Nanobody variants against a Thermomonas MoaD/ThiS family protein

Target, a MoaD/ThiS family protein from Thermomonas: MNITLQLFGRFRDFADAPELHLELPGVTTTAEFRAGFEAWARAHWPDAAIALLQASAIATDTTLLHPRTPLPADGRLALLPPVSGG

Starting nanobody binder (VHH), numbered sequentially along the chain: QVQLQESGGGLVQAGGSLRLSCAASGRIFSRNAMGWFRQAPGKEREFVAAVKWSDGSTYYADSVKGRFTISRDNAKNTVFLQMNSLKPEDTAVYYCAGRGPNTLGPFEQMYDYWGKGTQVTVSS

Predicted starting complex, target first:
Amino acid sequence: MNITLQLFGRFRDFADAPELHLELPGVTTTAEFRAGFEAWARAHWPDAAIALLQASAIATDTTLLHPRTPLPADGRLALLPPVSGG
Amino acid sequence: QVQLQESGGGLVQAGGSLRLSCAASGRIFSRNAMGWFRQAPGKEREFVAAVKWSDGSTYYADSVKGRFTISRDNAKNTVFLQMNSLKPEDTAVYYCAGRGPNTLGPFEQMYDYWGKGTQVTVSS
Repeated sequence: MNITLQLFGRFRDFADAPELHLELPGVTTTAEFRAGFEAWARAHWPDAAIALLQASAIATDTTLLHPRTPLPADGRLALLPPVSGG
Repeated sequence: QVQLQESGGGLVQAGGSLRLSCAASGRIFSRNAMGWFRQAPGKEREFVAAVKWSDGSTYYADSVKGRFTISRDNAKNTVFLQMNSLKPEDTAVYYCAGRGPNTLGPFEQMYDYWGKGTQVTVSS
């Protein structure tokens, strides 16, 4: 499945563009995406980014995605870092 | 680069109206979205409304639909929030925010630029 992952906040520090384009075969749910993306991130991003990723939400432009929710058909996702404490 | 300044807050009686303005210093690109968030004491900041700069399309939180109207004026580099039928629950600091990517969503992480906020107080 072809994924366009929008990056926000500190995640933009780890990439050359505000979006990543990923091909993750066999991924259909948000939990499967998170597991596949975490594996990709361990190969491409520093350890600090992995901790941030584990604290972050996966969403569409308008909706937080539950782990069992199928990925949107257009493959457009957002990686939302946690809001600043407060 | 872009700096946002809110104005128009104040004290108003329930059922009343208020119009907030957000002036931007700096260039707003056609792909930008601008929005309003609010934060009441002891609560998390919540989305209110957003407008796409290019075509004026809008997106509203359910709690304000039918009562609030967001708009923008390209010539004045300004975003507005018309708030009608105000309720005590609308009492909050209102923040103007803007984002670069071309999307119209409610998540504050998507917004890159923030104003300092303006207080709105709705008395019963």

All structures and binding effects described here were computed, and none was measured.

Variant 1. The replacements T103->R and F107->D, both in the binder's CDR3, had a large negative predicted effect relative to the starting design. T103 had hydrogen-bonded to target D61, while F107 had lain against target A59, D61, T62, T63, L64 and L80. The variant could not be placed reliably on the target. An aspartate probably suited this partly nonpolar patch poorly, especially beside the acidic D61.

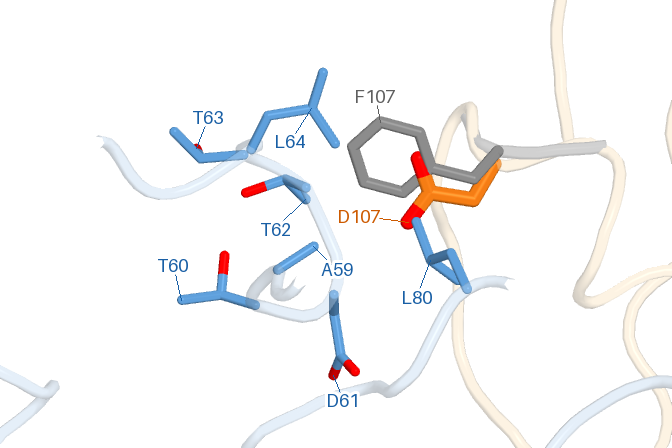
F107->D laid onto the earlier design's pose near target A59 to L64 and L80, with the old side chain gray, the new one orange and target residues blue. Each close-up shows one of several predicted models, with close polar atoms joined by dashes; the description keeps to bonds found in a majority of the models.

Variant 2. With R99->F and F107->L in CDR3, the predicted effect was strongly negative. R99 had only grazed target F8, and no dependable binding mode emerged for the variant. Leucine kept position 107 hydrophobic but may have lacked the broad, flat surface of the ring.

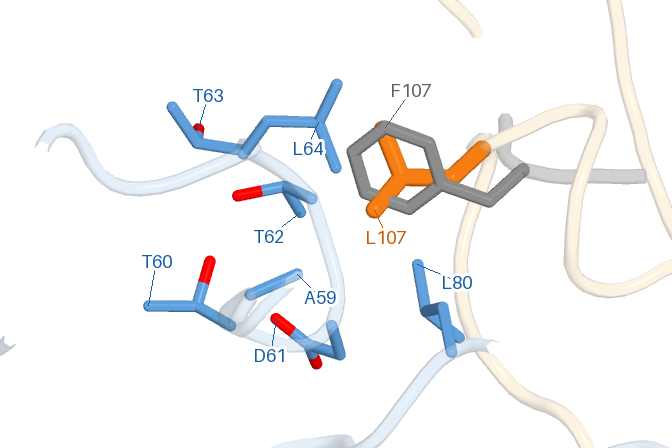
F107->L beside target A59 to L64 and L80.

Variant 3. Y59->R in CDR2 and D112->E in CDR3 had a positive predicted effect. R59 rested on target T62 as the tyrosine had, E112 preserved the salt bridge to target R12, and binder T103 now packed against target D61. The longer glutamate may have reached R12 more comfortably, but the two replacements were not tested separately. Both were carried forward in the new incumbent, the best design so far.

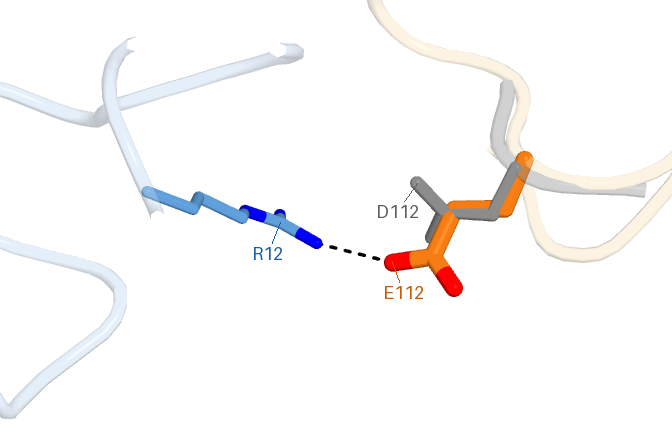
D112->E beside target R12.

Variant 4. The CDR3 pair E108->F and Q109->E produced a large negative predicted effect. In the incumbent, E108 leaned on target V83, and Q109 packed against target L80, P81 and V83 while hydrogen-bonding to the P81 backbone. The variant's placement was uncertain. Glutamate lacks the amide that can donate a hydrogen bond to a backbone carbonyl, and it would bring charge to a nonpolar patch, so it was a plausible contributor.

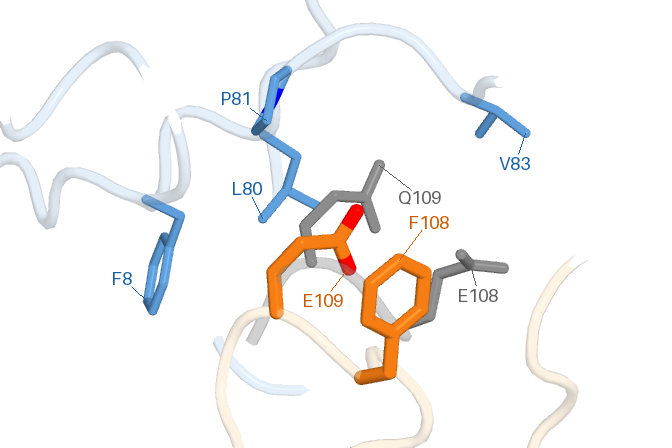
Q109->E and E108->F near target F8, L80, P81 and V83.

Variant 5. For G105->M with E108->D, also in CDR3, the predicted effect was sharply negative. G105 had made only glancing contact with target D61, and the variant had no trustworthy pose. Methionine may have crowded the loop or restricted a bend that glycine allowed, and the shorter aspartate may have fallen short of target V83.

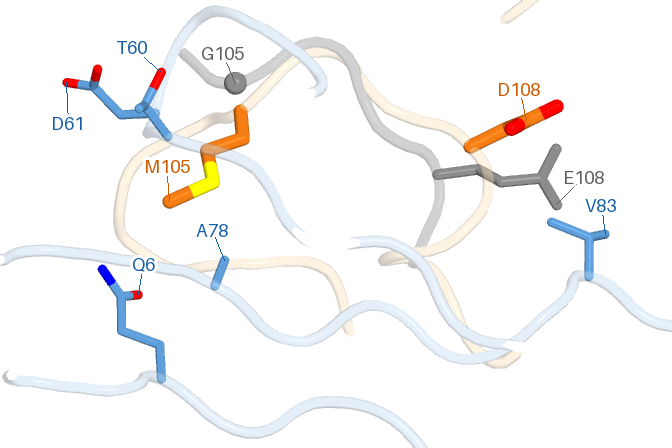
G105->M and E108->D near target Q6, T60, D61, A78 and V83.

Variant 6. R59->T in CDR2 was combined with F107->L, and the predicted effect was negative by a wide margin. R59 had touched target T62, and F107 had covered target A59, T62 to L64 and L80. No reliable complex was obtained. Leucine at 107 had now fared badly with two different partner replacements, which cast suspicion on the loss of the ring.

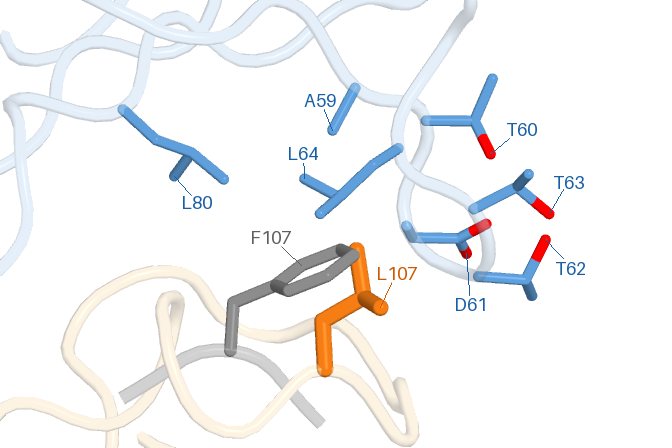
F107->L near target A59 to L64 and L80.

Variant 7. A positive predicted effect followed T103->N and P106->V in CDR3. T103 had merely packed against target D61, whereas N103 also hydrogen-bonded to it. V106 kept proline's contact with target T62 and added a hydrogen bond between its own backbone and that of D61. Proline has no backbone NH to donate, so replacing it plausibly enabled this pairing, although either replacement could have supplied the gain. The incumbent took on both.

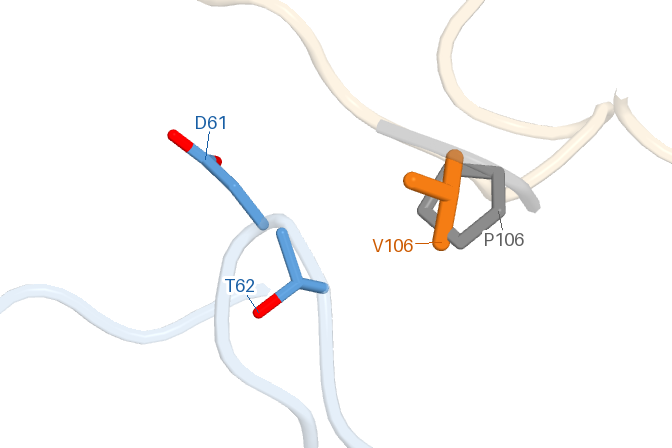
P106->V beside target D61 and T62.

Variant 8. G105->R and F107->N together had a strongly negative predicted effect. The variant could not be positioned with confidence, leaving its contacts unknown. A small polar amide probably covered target L64 and L80 less well than phenylalanine had, and arginine added considerable bulk where glycine had just brushed target D61.

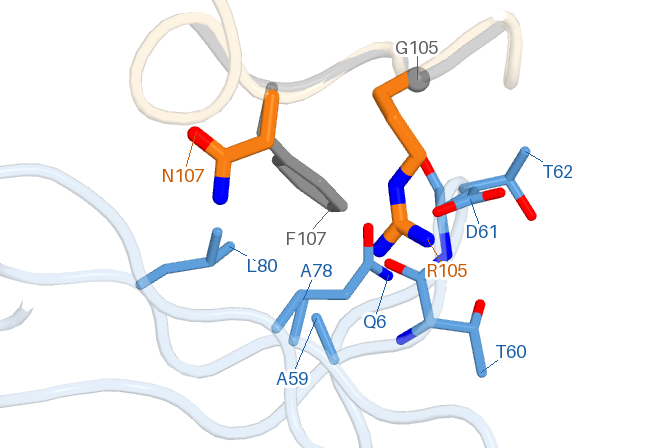
F107->N and G105->R laid onto the earlier design's pose near target Q6, A59 to T62, A78 and L80.

Variant 9. The predicted effect of N103->G and V106->L was negative. G103 made no lasting contact, giving up the asparagine's packing and hydrogen bond with target D61. L106 retained both the backbone bond to D61 and the contact with target T62. The visible loss was therefore at position 103, though a poorer fit of leucine could not be excluded.

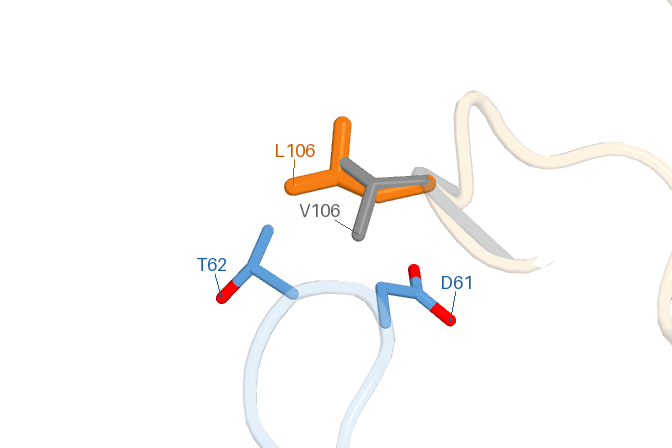
V106->L beside target D61 and T62.

Variant 10. Pairing R99->H with F107->V gave a large negative predicted effect. R99 had only skimmed target Q6 and F8, so more contact was at stake at position 107. The variant yielded no convincing pose. Valine, although hydrophobic, was probably too short to span the surface from target A59 to L64 and L80.

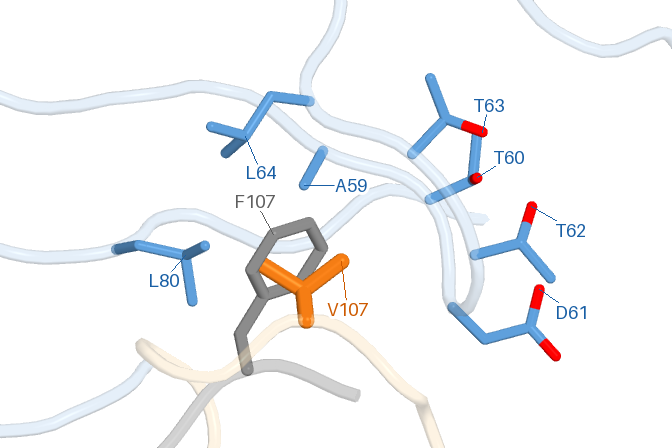
F107->V beside target A59 to L64 and L80.

Variant 11. For R99->G and F107->P, the predicted effect was heavily negative. G99 had no persistent contact, and P107 reached only target T62 and L80. The binder also lost the N103 hydrogen bond to target D61, the E108 contact with target V83 and the Q109 bond to the target P81 backbone. A new salt bridge from binder R59 to D61 and packing of binder P101 on target F8 did not compensate. Such scattered changes suggested that CDR3 had shifted.

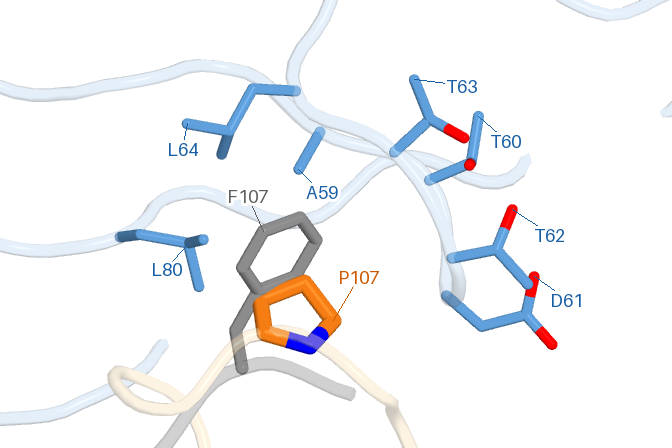
F107->P beside target A59 to L64 and L80.

Variant 12. N103->R and M110->T, both in CDR3, had a negative predicted effect. R103 formed a salt bridge with target D61, but it also lay against target R76, bringing two positive charges together. M110 had packed against target F8, D61 and L80, whereas the shorter T110 reached only F8. Repulsion, lost packing or both may have outweighed the salt bridge.

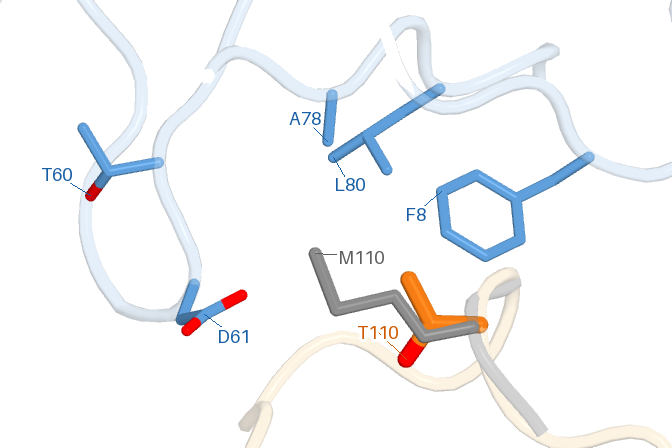
M110->T near target F8, T60, D61, A78 and L80.

Variant 13. With L104->V and F107->W, the predicted effect was negative. Neither leucine nor valine at CDR3 position 104 engaged the target consistently. W107 kept all of phenylalanine's contacts and added hydrogen bonds to the backbone of target T60 and D61. These contacts did not explain the decline, though it was milder than in variants with a nonaromatic residue at 107.

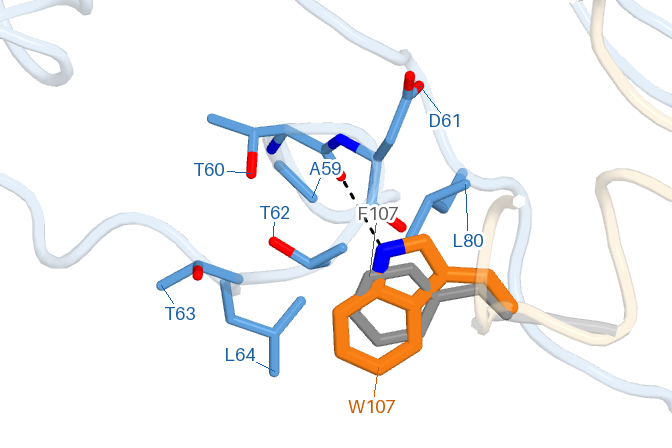
F107->W beside target A59 to L64 and L80.

Variant 14. The combination of N103->T and F107->Y came out negative in predicted effect. T103 only brushed target D61, without the asparagine's hydrogen bond. Y107 hydrogen-bonded to the backbone of target T62, T63 and L64 and kept most of the ring's packing, but lost target A59. As with tryptophan, extra hydrogen bonds came without an overall gain, although the change at 103 may have been responsible here.

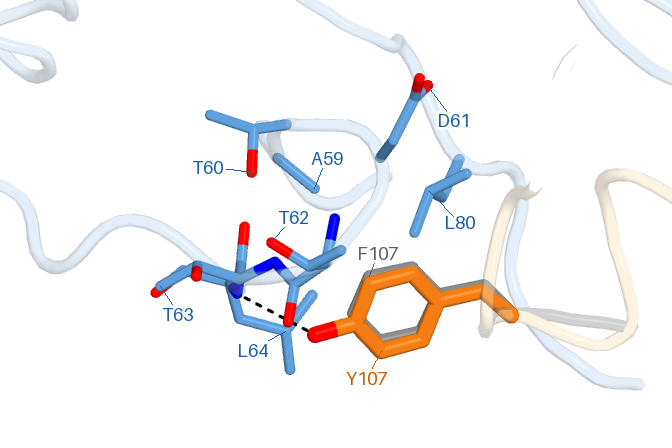
F107->Y beside target A59 to L64 and L80.

Variant 15. G100->S and P101->D in CDR3 had a positive predicted effect. Neither original residue had a stable target contact, and S100 gained none. D101 sat near the like-charged target E19, and binder N103 lost its hydrogen bond to target D61. The contacts thus did not account for the improvement, which might have come from a change in loop shape. Both replacements entered the incumbent.

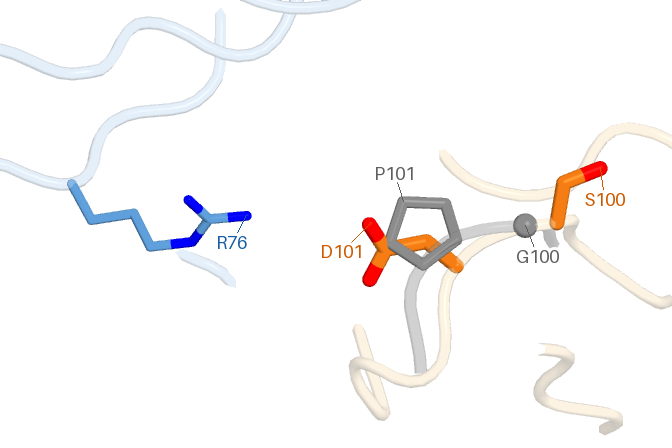
P101->D and G100->S shown with target R76.

Variant 16. N103->F with V106->R had a large negative predicted effect. N103 had lightly touched target Q6, D61 and R76, whereas F103 pressed against D61 and R76. R106 kept the backbone bond to D61 and the contact with target T62. Binder D101 gained a salt bridge to R76, and binder R99 hydrogen-bonded to Q6 but also approached the positive R76. That repulsion, or a bulky ring between charged residues, may have contributed.

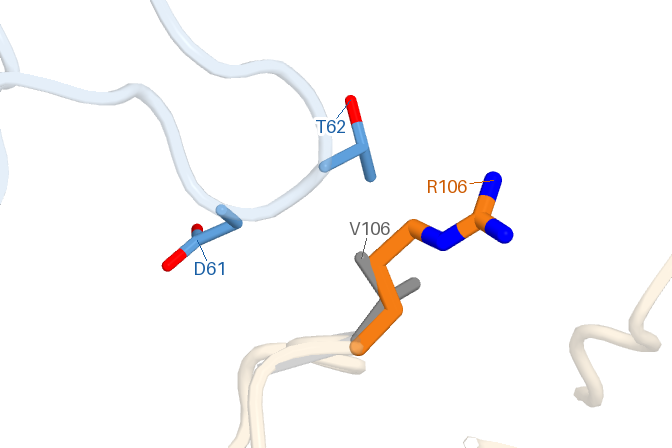
V106->R beside target D61 and T62.

Variant 17. The predicted effect of N103->R and M110->W was strongly negative. R103 packed against target D61 and R76, again bringing like charges together, this time without a salt bridge. W110 touched target F8 and D61 but lost target L80. Binder Q109 also stopped packing against target P81, and binder R99 came near the like-charged target R12. The rigid indole may have displaced its neighbors where flexible methionine had fitted.

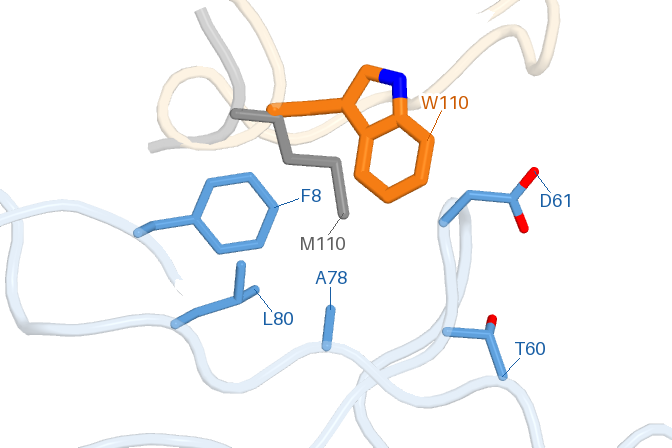
M110->W near target F8, T60, D61, A78 and L80.

The best design overall was variant 15, which carried Y59->R, G100->S, P101->D, T103->N, P106->V and D112->E. Its interface was modelled with confidence, and the combined predicted effect relative to the start was large and positive.

Final sequence: QVQLQESGGGLVQAGGSLRLSCAASGRIFSRNAMGWFRQAPGKEREFVAAVKWSDGSTRYADSVKGRFTISRDNAKNTVFLQMNSLKPEDTAVYYCAGRSDNNLGVFEQMYEYWGKGTQVTVSS

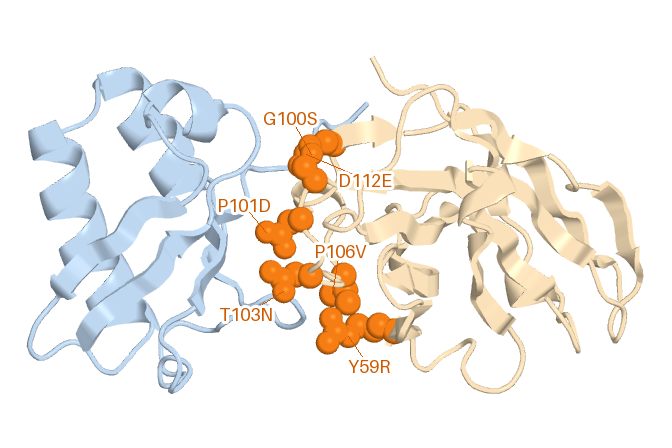
The whole final complex, with the target pale blue, the binder pale orange and side chains that differ from the start as orange spheres.

The predictions favored an interface carried mainly by binder positions 106 to 110 and 112, with the caveat that every replacement was tested in a pair. At its center they favored phenylalanine at 107, spread over target A59, D61 to L64 and L80. Variants with other aromatics there lost ground, and those with nonaromatic residues lost much more. Around it they favored Q109 as a neutral hydrogen-bonding partner for the target P81 backbone, E108 against target V83, and a long, flexible, hydrophobic M110 reaching target F8 and L80.

At the edges, the favored binder residues were valine at 106, with its backbone free to pair with target D61, glutamate at 112 opposite target R12, and arginine at 59 on target T62. A small polar asparagine was preferred at 103, although its hydrogen bond proved dispensable, and S100 and D101 were favored together for reasons the contacts left open. The predictions argued against losing the ring at 107, replacing G105 with a large residue, substituting threonine or tryptophan for M110, and placing bulk or positive charge at 103 beside target R76.